Scientist: How does a nanobody grip a surface where a few hydrophobic side chains lie among acidic residues and exposed loop backbone? That is the problem at this site on translation initiation factor IF-1 from Candidatus Carsonella.

The target is: MKNNNTFEMEGIVINTMPNATFKIKLENGILINAFISGKIRKNFIKIMIGDKVKILMSDYDLTKGKIIHRI

The starting nanobody is: QLQLVESGGGLVQPGGSLRLSCEASGFTVSSSLMAWYRQAPGKQRELVAFIGRSGTANYADSVKGRFTISRDNAKNTVYLQMNSLRPEDTAIYYCAKRSRISSRPAFAYWGKGTPVTVSS

In silico complex, binder last:
């Protein structure tokens, strides 16, 4: 369930990083670092370069997000 | 009633600078995710920059290093400092506020826009 302090954006995985973290290019070229959600991990979903993903972001820190769904 | 009023647009030569302002009423800019979008004729609106509640900012790749988003909480105003302007920056620039309902797009409250033309 989403709350007032988070919002969703879509992006493309452009690189992998340590600790199951990924560099995501949002619409218009905005870059963030995102980690996988527990749901993604528990369902053994493998996130790869080129995947389109749904990202949950906090309106506090615009440099980070959480991958919640592979599109 | 929420309102966003943009100003500061105009005609400028390539390489020039403009500072856009977005004066907000009906809410506090520091309590909200705020953004600048732009729309060139015949193109879709695109996110240019946004600033989070903590004051962190992020930028579209095409403007990174040239544009700076900031805010003045005492004036309840968000700014976009645009330097090294190029003809491709020509657009109507819109200030936007995040919807408190997690909708798509993430931004639901918009000003009327301020036109920027970069041309010799």
């Amino acid at each position: 369930m989403k709350n007032n302090n988070t919002f969703e954006m879509e992006g493309i995985v452009i690189n992998t990083m340590p600790n199951a973290t990924f560099k995501i290019k949002l619409e218009n070229g905005i870059l963030i670092n995102a980690f996988i959600s527990g749901k993604i991990r528990k369902n053994f979903i493998k996130i790869m370069i080129g995947d389109k993903v749904k990202i949950l972001m906090s309106d506090y820190d615009l440099t980070k997000g959480k991958i919640i769904h592979r599109i | 009633q929420l309102q966003l009023v943009e100003s500061g647009g105009g005609l400028v030569q390539p390489g020039g600078s403009l500072r856009l302002s977005c004066e907000a009423s009906g809410f506090t800019v520091s309590s909200s995710l705020m953004a600048w979008y732009r729309q060139a004729p015949g193109k879709q609106r695109e996110l240019v920059a946004f600033i989070g509640r903590s004051g962190t900012a992020n930028y579209a790749d095409s403007v990174k290093g040239r544009f700076t988003i900031s805010r003045d909480n005492a004036k309840n105003t968000v700014y976009l400092q645009m330097n090294s302007l190029r003809p491709e920056d020509t657009a109507i620039y819109y200030c936007a506020k995040r919807s408190r309902i997690s909708s798509r797009p993430a931004f639901a409250y918009w000003g009327k826009g301020t036109p920027v033309t970069v041309s010799s």

Colleague: Every statement about binding here comes from a prediction, and the structures too are computed rather than measured. Numbering is sequential along each chain. Each mutant is compared with the baseline, the best design so far.

Scientist: What does S54A do in the binder's CDR2?

Colleague: S54 rests against target Y60 and hydrogen-bonds to its backbone. The mutant comes out behind in the prediction. It has no reliable pose, but losing the hydroxyl is a plausible cause.

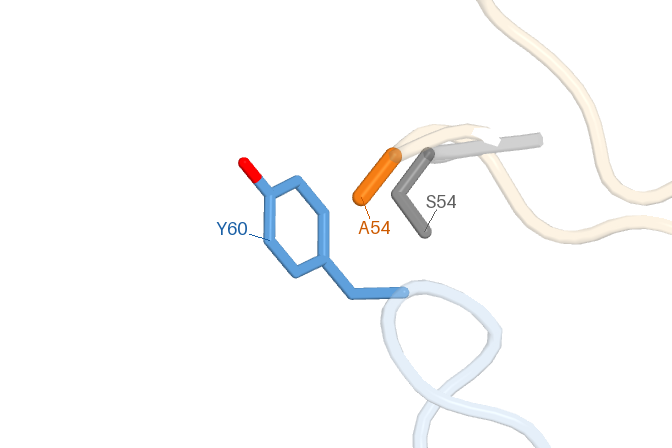
S54A beside target Y60, with the old side chain gray, the new one orange and target residues blue. Throughout, dashed lines are the polar contacts of just the one model drawn; a bond that most other predictions lack is treated as absent in the text.

Scientist: And T56W, in the same loop?

Colleague: T56 hydrogen-bonds to the backbone of target Y60 and L62. Predicted binding is reduced, and the model cannot place the mutant confidently. Tryptophan lacks the hydroxyl and is probably too bulky.

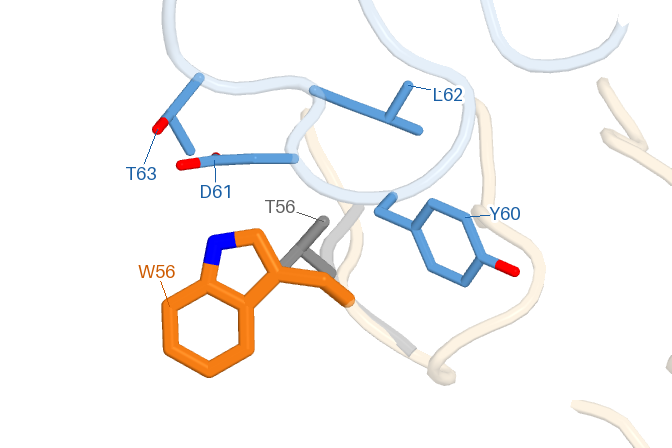
T56W with target Y60, D61, L62 and T63.

Scientist: What about G52S?

Colleague: G52, also in CDR2, just grazes target D59, Y60 and L62. With serine, the nanobody is less likely to bind, by the model. The pose is uncertain, but there may be no room for a side chain.

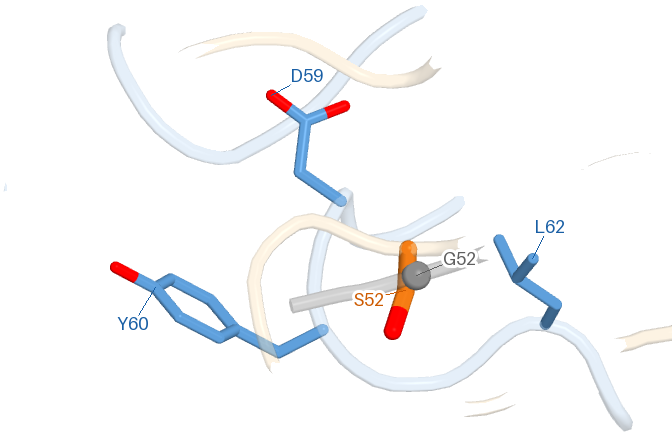
G52S with target D59, Y60 and L62.

Scientist: How does N58F fare?

Colleague: In CDR2, N58 lies against target I30 and hydrogen-bonds to the backbone of L31 and L62. The change is predicted to be harmful, with no dependable pose. A phenyl ring presumably cannot make up for the amide's bonds.

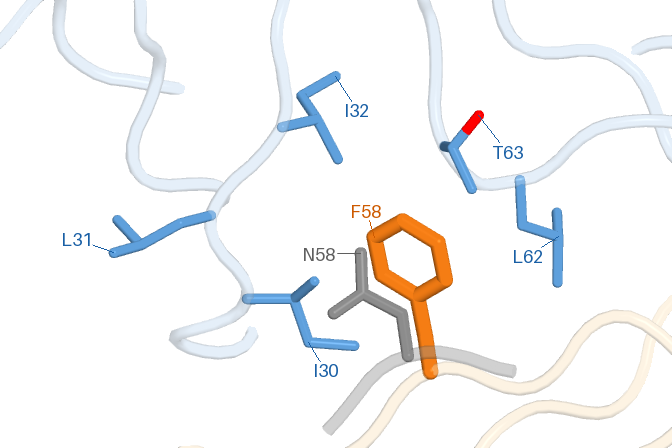
N58F with target I30, L31, I32, L62 and T63.

Scientist: In CDR1, what happens with L33W?

Colleague: L33 touches target F7, D59 and L62. This mutant falls behind in the prediction. Its contacts are unresolved, though the indole may be too large.

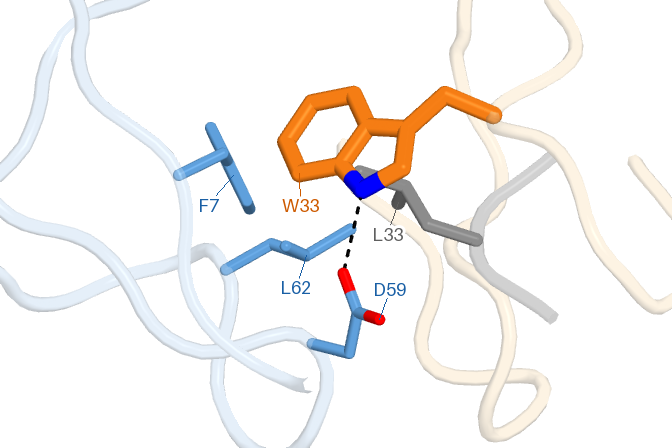
L33W with target F7, D59 and L62.

Scientist: And L33F together with A57R?

Colleague: That replaces the same leucine, plus CDR2's A57, which only brushes target T63. The pair reduces predicted binding. No trustworthy pose emerges to explain why.

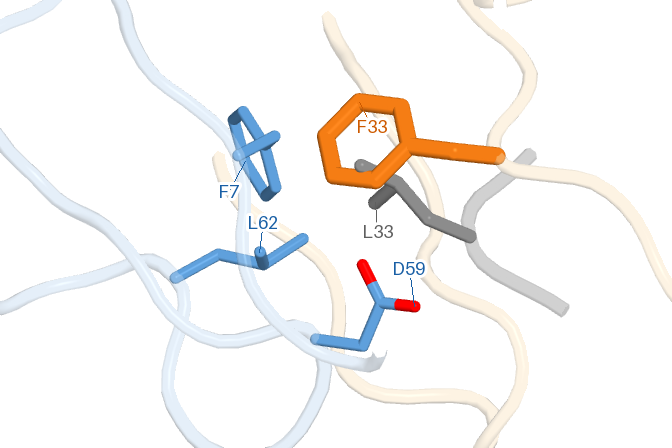
L33F with target F7, D59 and L62.

Scientist: What does F50R do?

Colleague: F50, in CDR2, sits on the target's hydrophobic M9, I30 and L62. The mutant is far less likely to bind, by the model, and cannot be placed confidently. A long, positive side chain may fit that patch poorly.

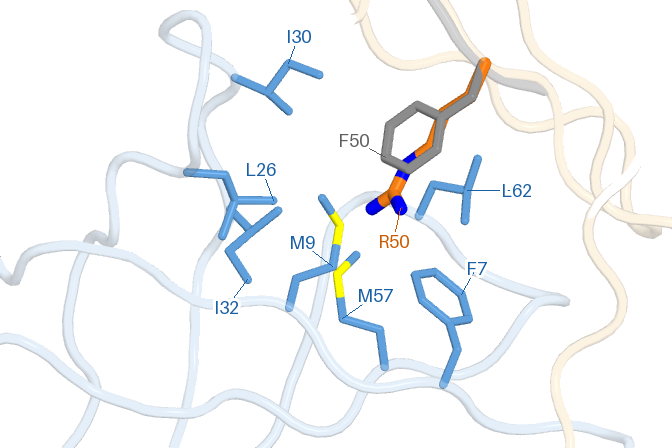
F50R laid onto the baseline pose, near target M9, I30 and L62.

Scientist: What about L33F by itself?

Colleague: Again the leucine against target F7, D59 and L62 is replaced. Predicted binding is greatly reduced, with no reliable pose. A rigid ring probably fits badly. Why the loss is milder alongside A57R is unexplained.

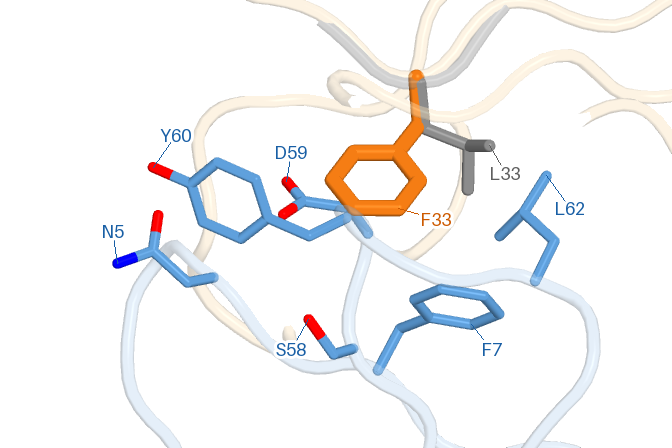
L33F laid onto the baseline pose, near target F7, D59 and L62.

Scientist: And I51W?

Colleague: I51, in CDR2, makes only glancing contact with target L62. Tryptophan is predicted to be harmful. The pose is unsettled, but the bulk may distort the loop.

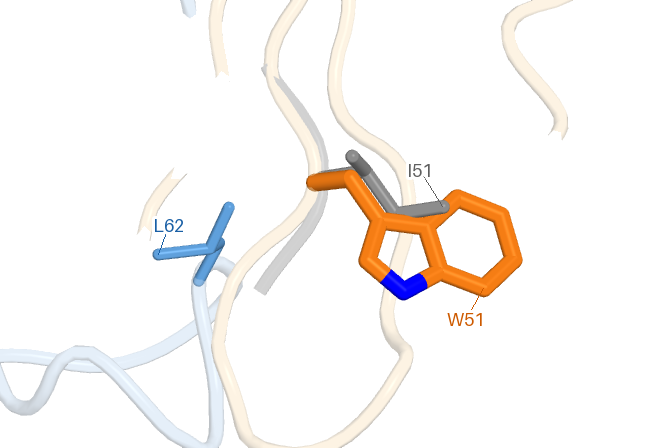
I51W laid onto the baseline pose, near target L62.

Scientist: In CDR3, how does R98G do?

Colleague: R98 forms a salt bridge with target D59, leans on F7 and hydrogen-bonds to N4's backbone. Predicted binding is essentially unchanged. Glycine keeps no lasting contact, so those interactions seem to add little, perhaps because water competes for them. The change is not kept.

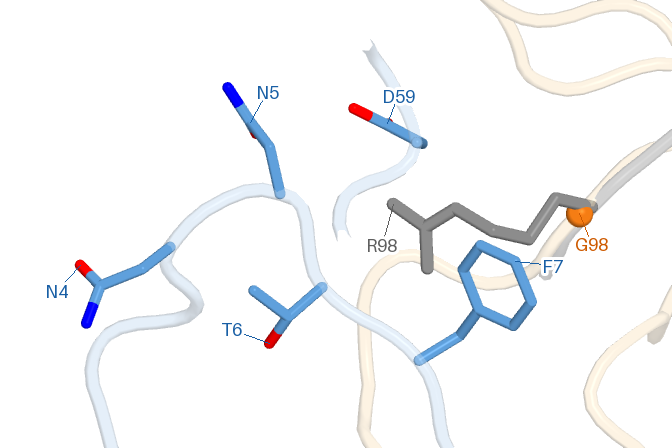
R98G with target N4, N5, T6, F7 and D59.

Scientist: And G52I with R100T?

Colleague: G52 skims target D59, Y60 and L62, while CDR3's R100 hardly reaches target N4. The pair comes out behind in the prediction, without a clear pose. Crowding at 52 is plausible, though neither change is isolated.

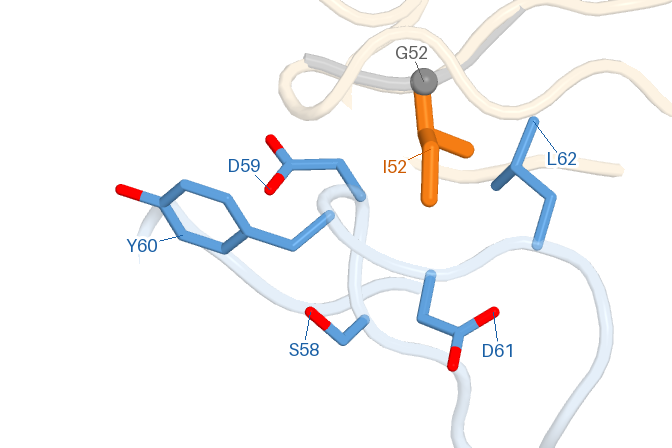
G52I laid onto the baseline pose, near target D59, Y60 and L62.

Scientist: What about P105L?

Colleague: P105, in CDR3, has no consistent target contact. The mutant comes out ahead in the prediction and replaces the starting design as baseline. Leucine covers the target's hydrophobic F7 and M9, which probably explains the gain. Binder R100 also engages target N4, while framework contacts with target N28 and G29 disappear.

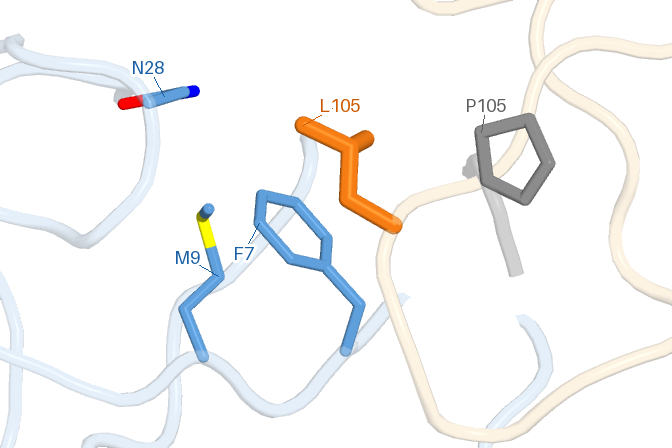
P105L with target F7, M9 and N28, the old binder laid onto the new pose.

Scientist: What does T56S do?

Colleague: T56 bonds to the backbone of target Y60 and L62, and now touches target D61. Predicted binding is improved, so serine stays. It keeps the L62 bond and D61 contact, while binder S103 and L105 gain hydrogen bonds to target E8, and binder L33 loses some packing. A smaller hydroxyl-bearing residue may let the interface settle better.

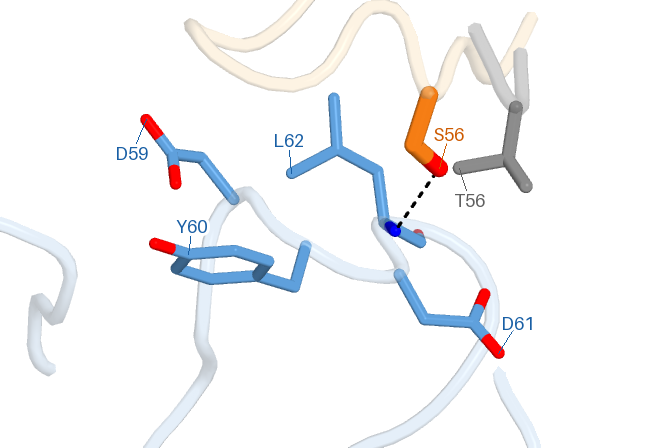
T56S with target D59, Y60, D61 and L62.

Scientist: And L33Y with S103R?

Colleague: L33 now touches target F7, and CDR3's S103 hydrogen-bonds to target E8. Together the changes are predicted to be harmful, although tyrosine also reaches target D59 and arginine forms a salt bridge with E8. Binder R53 and R98 each give up some contact. Another ring at 33 is suspect, but either change could be responsible.

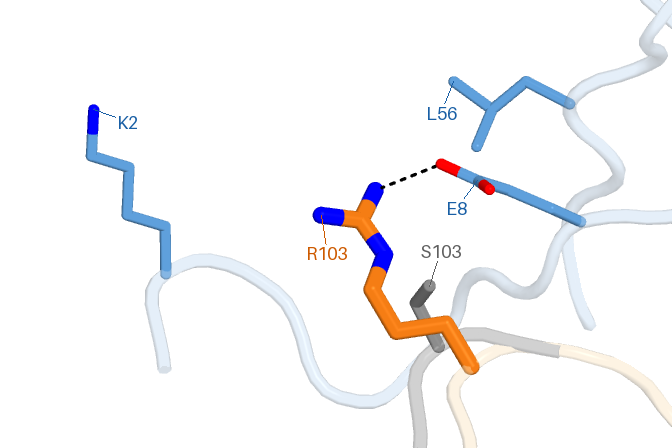
S103R with target K2, E8 and L56.

Scientist: How about I51W with R53I?

Colleague: I51 grazes target L62, while CDR2's R53 hydrogen-bonds to target N5 and D59. This mutant comes out far behind in the prediction. Tryptophan still scarcely meets L62, and isoleucine lies against target D59 and Y60. Binder S54, S56 and S103 lose contacts as R98 and R100 gain some. Loop distortion and lost positive charge may both contribute.

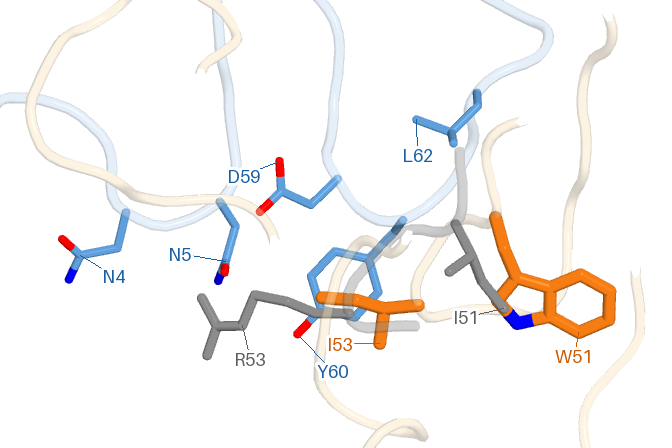
R53I and I51W with target N4, N5, D59, Y60 and L62.

Scientist: And F50E with R100K?

Colleague: F50 rests on target I30 and L62, and R100 hydrogen-bonds to target N4. The pair is predicted to be helpful and joins the baseline. Glutamate keeps the L62 contact, while lysine touches N4, bonds to target N5 and forms a salt bridge with D59. Binder L33 regains target D59 and L62. These gains may outweigh hydrogen bonds lost elsewhere, but neither change can be credited alone.

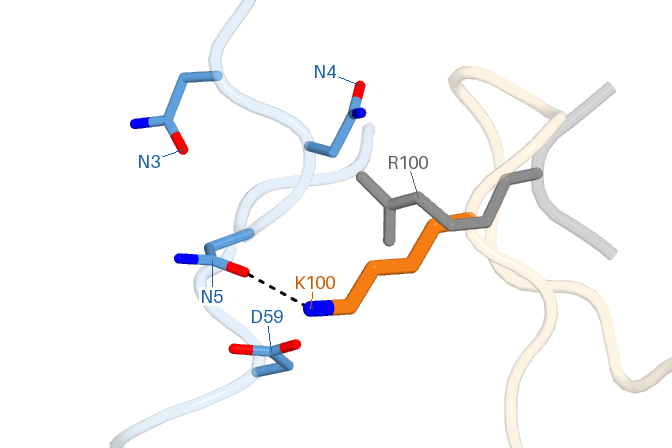
R100K with target N3, N4, N5 and D59.

Scientist: What does G52A do?

Colleague: G52 still just brushes target D59, Y60 and L62. Predicted binding is sharply reduced. Alanine presses on target Y60, D61 and L62, but binder S56 loses a bond to Y60's backbone and binder R104 its salt bridge with target E10. Even a methyl group seems to wedge the surfaces apart.

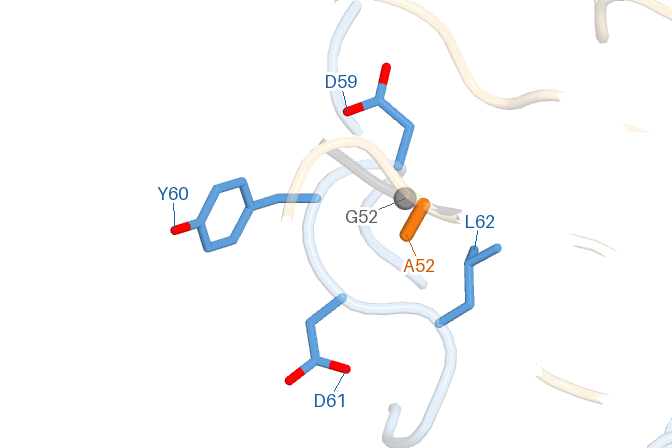
G52A with target D59, Y60, D61 and L62.

Scientist: Which design leads overall?

Colleague: The one carrying F50E, T56S, R100K and P105L, which comes out far ahead of the start in the prediction, with a confidently modelled interface.

Its sequence is: QLQLVESGGGLVQPGGSLRLSCEASGFTVSSSLMAWYRQAPGKQRELVAEIGRSGSANYADSVKGRFTISRDNAKNTVYLQMNSLRPEDTAIYYCAKRSKISSRLAFAYWGKGTPVTVSS

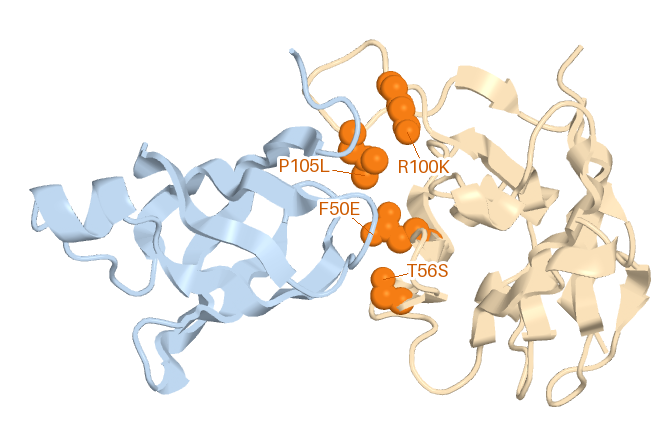
The final complex, target pale blue and binder pale orange, with side chains that differ from the start as orange spheres.

Scientist: So what does this target want from a binder?

Colleague: The predictions favor a CDR2 that hugs the target's D59 to L62 loop, with glycine at 52 and small polar side chains, S54, S56 and N58, bonding to that loop's backbone. They favor leucines at 33 and 105 against the hydrophobic patch around target F7. Binder R53, R98 and K100 surround target D59, and binder R104 pairs with target E10 and E27, although R98 appears dispensable in the starting design. Position 50 accepts glutamate, at least alongside K100. The predictions disfavor rings at 33, 51, 56 and 58, arginine at 50, losing the hydroxyl at 54, and every side chain tried at 52.